Engineer: The target is a thioredoxin family protein from Succinivibrionaceae: MSLAINSAADFEREVLGATGQVFAFFTAKWCPYCRIQVPRIEELASKLNFTLDMVDVDAAAGVDDRYDVQTIPSLLVFKEGKLCAREMVAYMQPHELEQWVQAQL

The starting minibinder is: QKELSKEEREELAKLIIDAFKIMYEIAKNKKDPKAERRIAKMLRSFEIMMKHSEDPGEVMEEFMEQFEEMFKELFEKQ

Predicted starting complex, target first:
């Protein structure tokens, strides 16, 4: 199940305030490889039933800087509001993305 | 479509990097920090994708398309 994060306040509430595991996918409309990876991560979220939050770095300004997200798309995993894992996912093939995600579950 | 040689790809990649750096300086001089941030992330992403991609020609095509869009937006805000 995916949720759009369009402000820093949304991020605080929905990612940092969550009581479980959240996969935060950092994206932007101008991002060349987001178009390729978004359908893939959304499919994995449905298939593997994890919480996916889509963080738009323009709309949620400053959140990317807070976590030193230098490239997009990137996937950051939070548990009980604490960052536990992160990865640059732009260059990943579908099987690499699935393997990485599964390792975090 | 004819593939470029390794040397031709490296030279084009360098030119693309230089073009992003120039666009970054233009955004900086215009005091447009949102554009600065976007261009910096694009440049960083391009460098990483060129290093890791199995299809550098495709990477260059994708990033040049987005460069053109960003360049238009930067000029039209004048």
């Amino acid at each position: 199940m995916s949720l759009a994060i369009n402000s820093a306040a949304d991020f605080e509430r929905e990612v940092l305030g969550a009581t479980g595991q959240v996969f935060a996918f950092f994206t932007a409309k101008w991002c060349p490889y987001c178009r390729i990876q978004v359908p893939r991560i959304e499919e994995l979220a449905s298939k593997l039933n994890f919480t996916l939050d889509m963080v738009d770095v323009d709309a949620a300004a400053g959140v990317d800087d807070r976590y030193d997200v230098q490239t997009i798309p990137s996937l950051l995993v939070f548990k009980e509001g604490k960052l536990c894992a992160r990865e640059m996912v732009a260059y990943m093939q579908p099987h690499e993305l699935e393997q990485w995600v599964q390792a975090q579950l | 479509q004819k593939e470029l040689s390794k040397e031709e790809r490296e030279e084009l990649a360098k030119l693309i990097i230089d073009a992003f750096k120039i666009m970054y300086e233009i955004a900086k001089n215009k005091k447009d920090p949102k554009a600065e941030r976007r261009i910096a992330k694009m440049l960083r992403s391009f460098e990483i994708m060129m290093k890791h991609s199995e299809d550098p020609g495709e990477v260059m095509e994708e990033f040049m398309e987005q460069f053109e869009e960003m360049f238009k937006e930067l000029f039209e805000k004048q």

Analyst: All structures and effects here are computed, from predictions assessed at the binding interface, rather than measured.

Engineer: What do R44->M and I48->L do in the binder's second helix?

Analyst: Predicted affinity holds level. M44 keeps target Q70 but loses T71, while L48 adds target Y91 to its contacts with T71 and M88. Loss and gain may offset each other, and the starting design remains the parent.

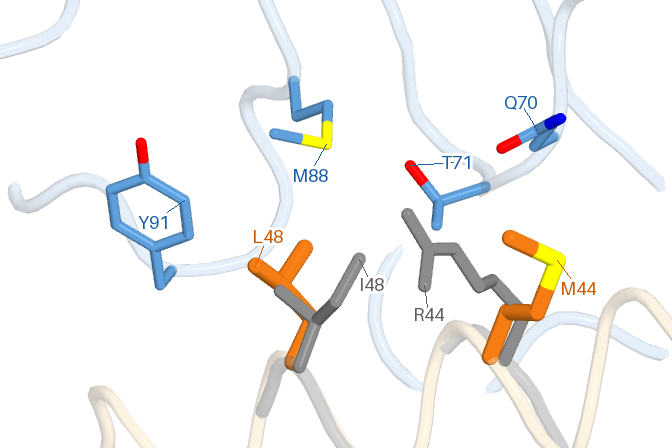
R44->M and I48->L near target Q70, T71, M88 and Y91, with old side chains gray, new ones orange and target residues blue. Here and below, any dashes link polar atoms that lie close in one sampled model; the text counts only contacts that most of the models share.

Engineer: And M42->Q, in the same helix?

Analyst: The predicted effect is neutral, so the parent stays. Methionine touches target W30 and P32, glutamine only W30. Binder K41 also loses its hydrogen bond to the target's V69 backbone, apparently at little cost.

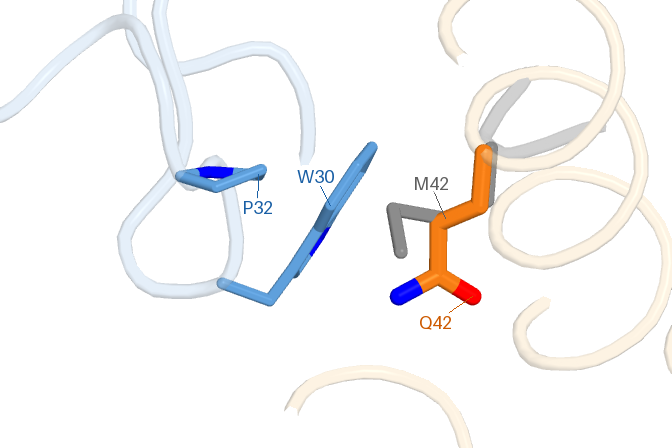
M42->Q beside target W30 and P32.

Engineer: What about E62->Y in the third helix?

Analyst: Predicted affinity falls sharply. Glutamate rests against target Y33, whereas the variant cannot be placed reliably. Losing the negative charge may be responsible.

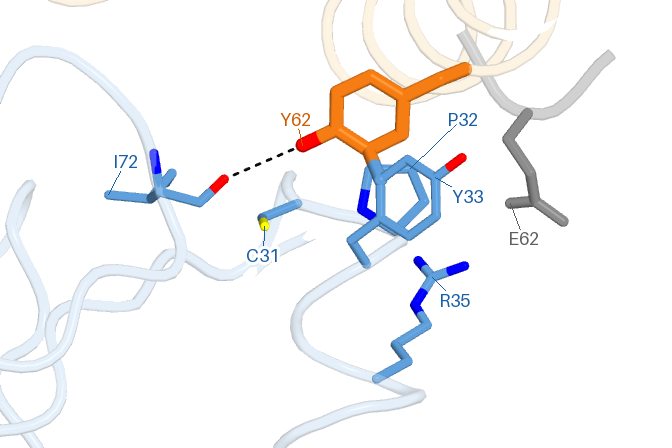
E62->Y near target P32, Y33 and R35.

Engineer: How does K41->E fare in the second helix?

Analyst: It is a far poorer predicted binder. Lysine lies against target W30, forms a salt bridge with D64 and hydrogen-bonds to the V69 backbone. Glutamate gives no dependable pose, plausibly because D64 repels it.

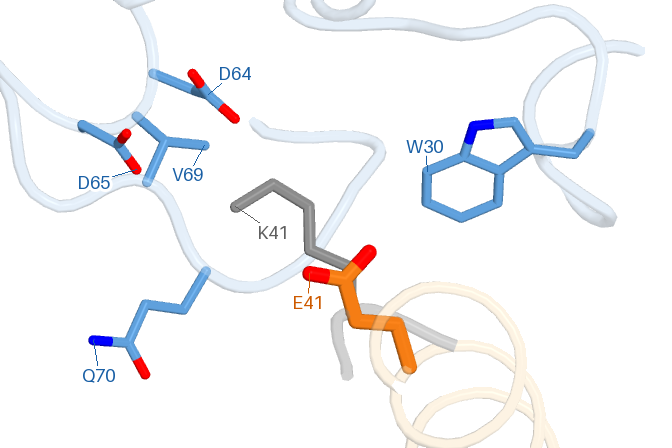
K41->E near target W30, D64 and V69.

Engineer: And R38->M, a turn earlier?

Analyst: Predicted affinity rises, making this the parent. Arginine touches target W30 and pairs with D58; methionine simply rests against D58. The binder shifts, and its K41 gains a salt bridge to target D58 and moves its backbone hydrogen bond from target V69 to V57. Binder S45 reaches target W30, while binder R37 loses its salt bridge to target D64. The benefit may come from this resettling as a whole.

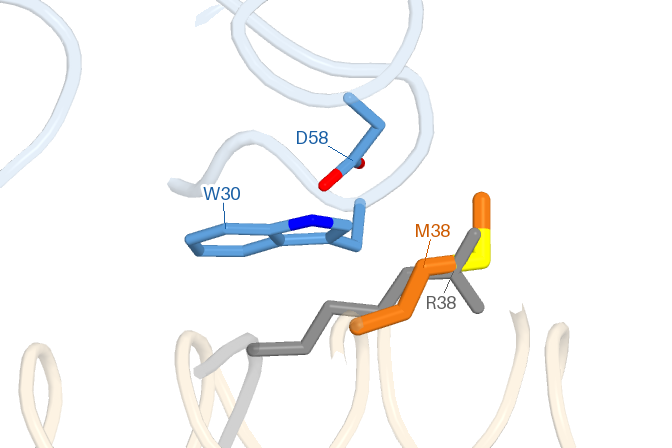
R38->M beside target W30 and D58.

Engineer: What does E62->T do on this parent?

Analyst: The modelled interaction gets much weaker. Glutamate now touches target Y33 and hydrogen-bonds to its backbone. The shorter, uncharged threonine probably cannot replace it, and no convincing complex emerges.

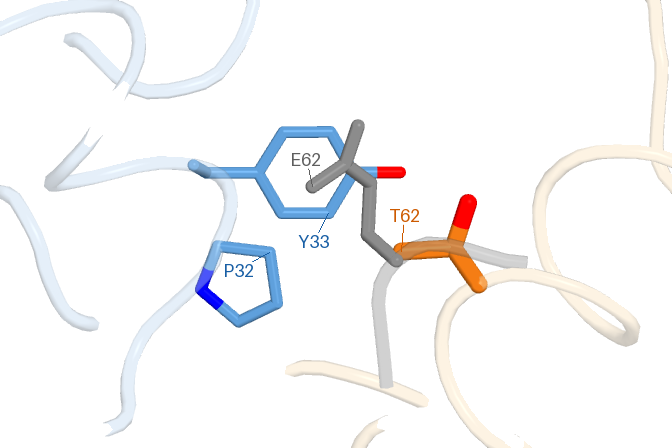
E62->T beside target P32 and Y33.

Engineer: How about K41->M with I48->R?

Analyst: The predicted effect is strongly negative. M41 contacts target W30, Q70, T71 and I72 but gives up lysine's bonds to V57, D58 and D64. Binder position 48 keeps target T71 and trades Q70 for M88. This round cannot separate the two substitutions.

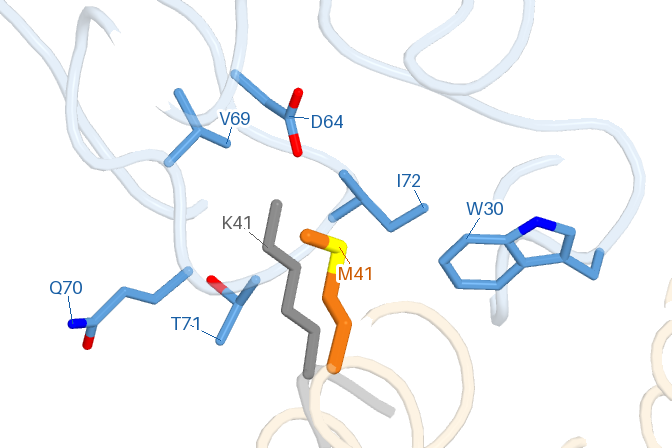
K41->M near target W30, D64, Q70, T71 and I72, with the old binder overlaid on the new pose.

Engineer: And E58->R with E65->N, in the third helix?

Analyst: Predicted affinity falls steeply, with no reliable placement. In the parent, binder E58 touches target Y33, and binder E65 forms a salt bridge with target R35. Making this face more positive may suit R35 poorly, though either substitution could be responsible.

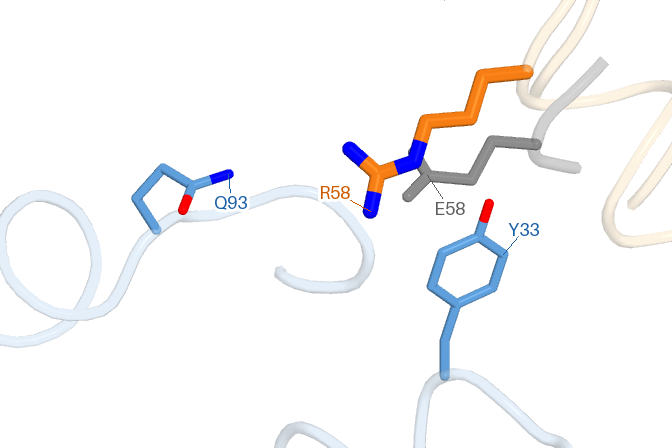
E58->R near target Y33 and Q93.

Engineer: What happens with V59->D in that helix?

Analyst: The modelled interaction gets far weaker. Valine sits against target Y91, and the variant has no trustworthy pose. Burying a charge at this nonpolar contact is probably costly.

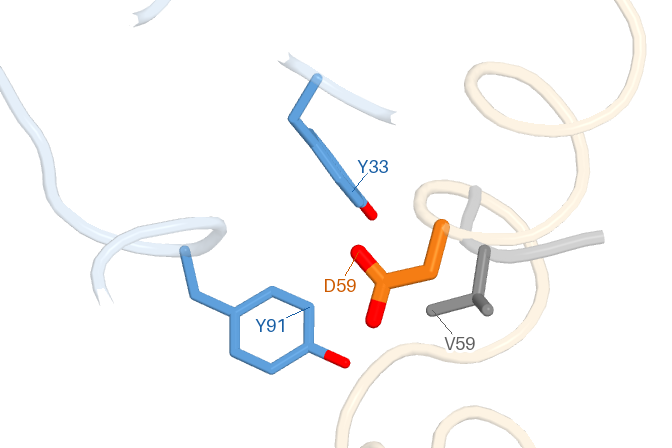
V59->D near target Y33 and Y91, with the variant overlaid on the parent's pose.

Engineer: What about I48->R alone?

Analyst: It is a much poorer predicted binder, with no credible docking. Isoleucine lies against target Q70 and T71, where a long, charged side chain seems unwelcome. This could account for the earlier pair's result, leaving the effect of K41->M unknown.

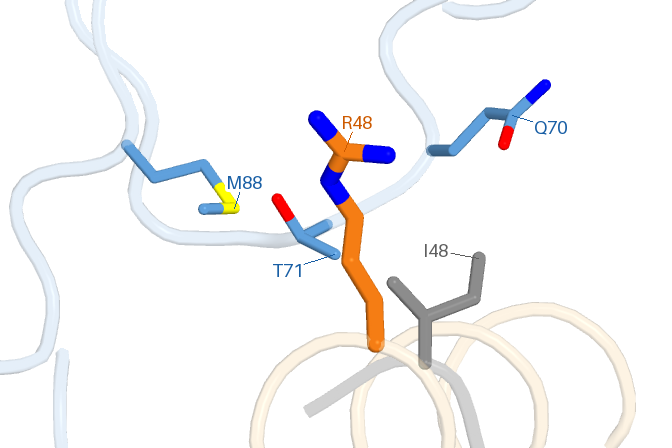
I48->R near target Q70, T71 and M88.

Engineer: And S45->N with M49->D, in the second helix?

Analyst: Predicted affinity rises sharply, and both pass into the parent. N45 keeps serine's contact with target W30 and adds hydrogen bonds to T71 and the I72 backbone. D49 drops methionine's contacts with target P32 and T71 but stays against Y33 and Y91, now bonding to Y91 through its side chain instead of its backbone. Binder R44 gains a hydrogen bond to the target's Q70 backbone, while binder K41 loses its salt bridge to target D58. Polar groups seem well matched to these target loops, but neither substitution can take sole credit.

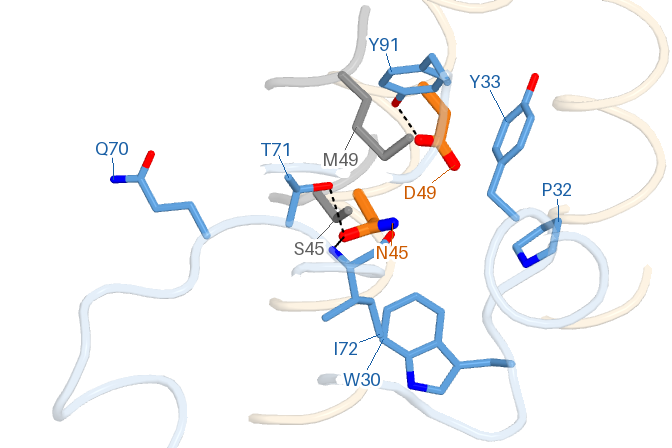
S45->N and M49->D among target W30, Y33, T71, I72 and Y91.

Engineer: How does I48->T compare?

Analyst: Predicted affinity is about the same, so isoleucine stays. Threonine keeps the contact with target T71, and its backbone hydrogen-bonds to target Y91. Binder N45 loses its hydrogen bond to T71, perhaps an even exchange.

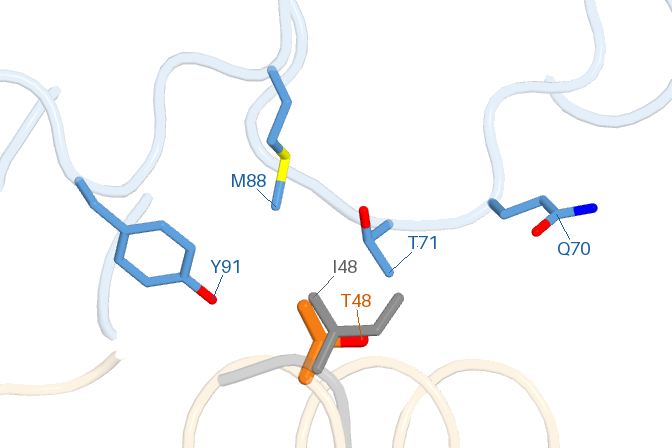
I48->T near target T71 and Y91.

Engineer: What about K41->Y with S53->T, the latter in the loop after the second helix?

Analyst: The predicted effect is heavily negative. Tyrosine spreads across target W30, V57, Q70, T71 and I72 and hydrogen-bonds to D64 and the V69 backbone, but forfeits lysine's salt bridge. T53 loses serine's packing and hydrogen bond with target Y33. Either loss might outweigh the added contacts.

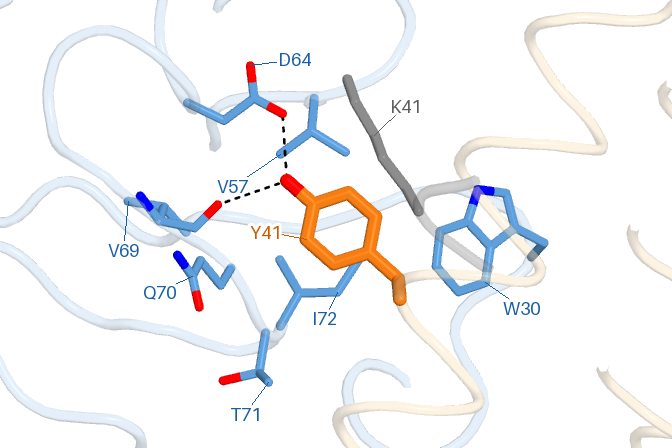
K41->Y among target W30, V57, D64 and V69.

Engineer: And S53->K?

Analyst: Predicted affinity falls a long way. Lysine still hydrogen-bonds to target Y33 but no longer nestles against it, suggesting that the small serine fits better. Binder N45 also loses its bond to target T71, though I48->T tolerates that, so the contacts only partly explain the drop.

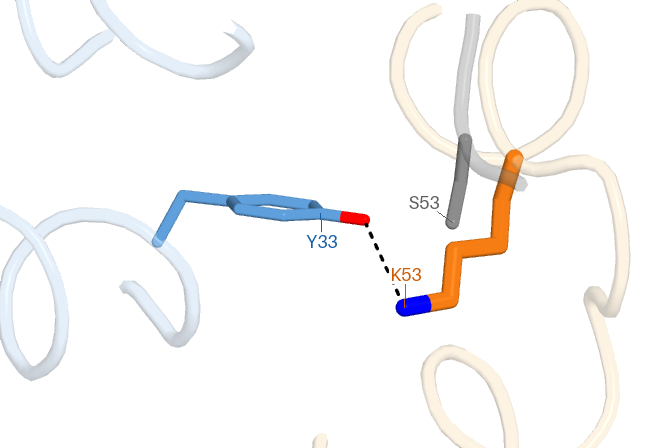
S53->K beside target Y33.

Engineer: What does E62->R do?

Analyst: The modelled interaction gets much weaker. In this parent, glutamate touches target P32 and forms a salt bridge with R35. Arginine touches P32 and Y33 but replaces that pairing with like charges. Tyrosine, threonine and arginine all remove the acid, which suggests that it matters here.

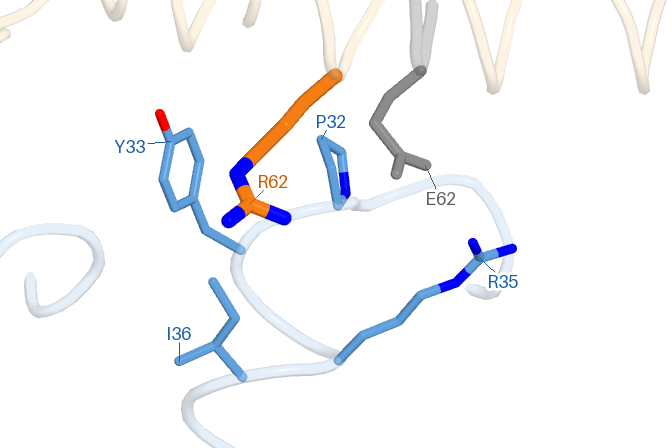
E62->R near target P32, Y33 and R35.

Engineer: How about E58->F?

Analyst: It is a better predicted binder and becomes the parent. Binder E58 has no steady target contact by this point, whereas phenylalanine settles against target P32, Y33 and I36. Its ring probably helps by covering that hydrophobic patch of helix.

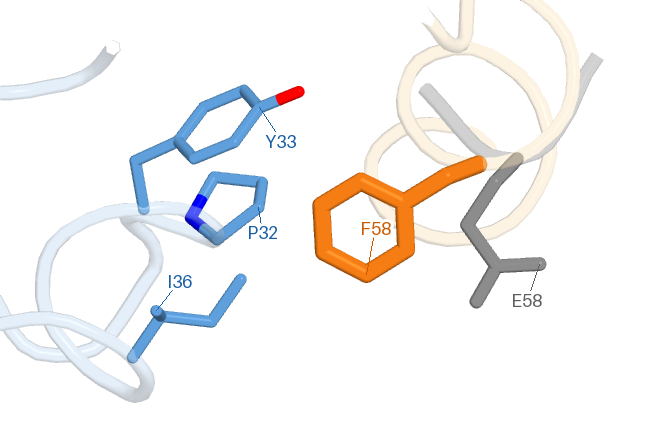
E58->F beside target P32, Y33 and I36.

Engineer: And F75->E, further along the third helix?

Analyst: The predicted effect is neutral, and the parent is kept. Neither side chain makes lasting contact with the target, which likely explains it.

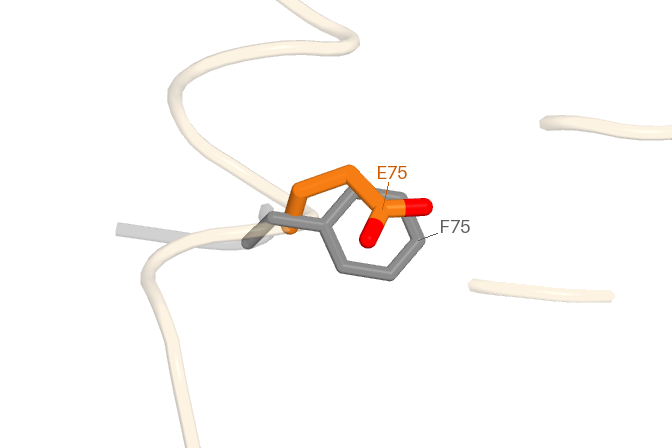
F75->E, with no target residue close enough to show.

Engineer: Which design comes out best overall?

Analyst: The one carrying R38->M, S45->N, M49->D and E58->F, a far better predicted binder than the start: QKELSKEEREELAKLIIDAFKIMYEIAKNKKDPKAERMIAKMLRNFEIDMKHSEDPGFVMEEFMEQFEEMFKELFEKQ

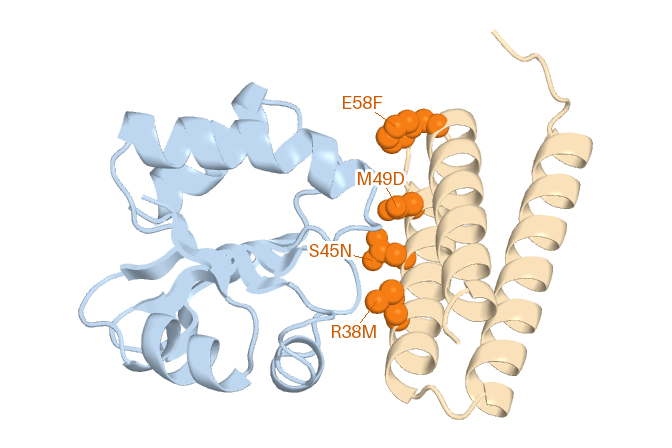
The final complex, with the target pale blue, the binder pale orange and side chains that differ from the start as orange spheres.

Engineer: What does this target want from a binder?

Analyst: The predictions favor nonpolar packing combined with well-placed polar bonds. Binder M38, M42 and F63 gather around target W30, while binder F58 and V59 cover the patch around target Y33. Along the target's loops, they favor N45 and D49 as a pair, bonding to the target's I72 backbone and Y91. They also favor complementary charges, with binder K41 facing target D64 and binder E62 facing target R35, and a small serine at binder position 53 against target Y33.

Binder position 42 tolerates glutamine, and 48 accepts isoleucine, threonine or, alongside M44, leucine. The predictions argue against reversing the charge at binder position 41, removing the acid at 62, or placing arginine at 48, lysine at 53 or aspartate at 59.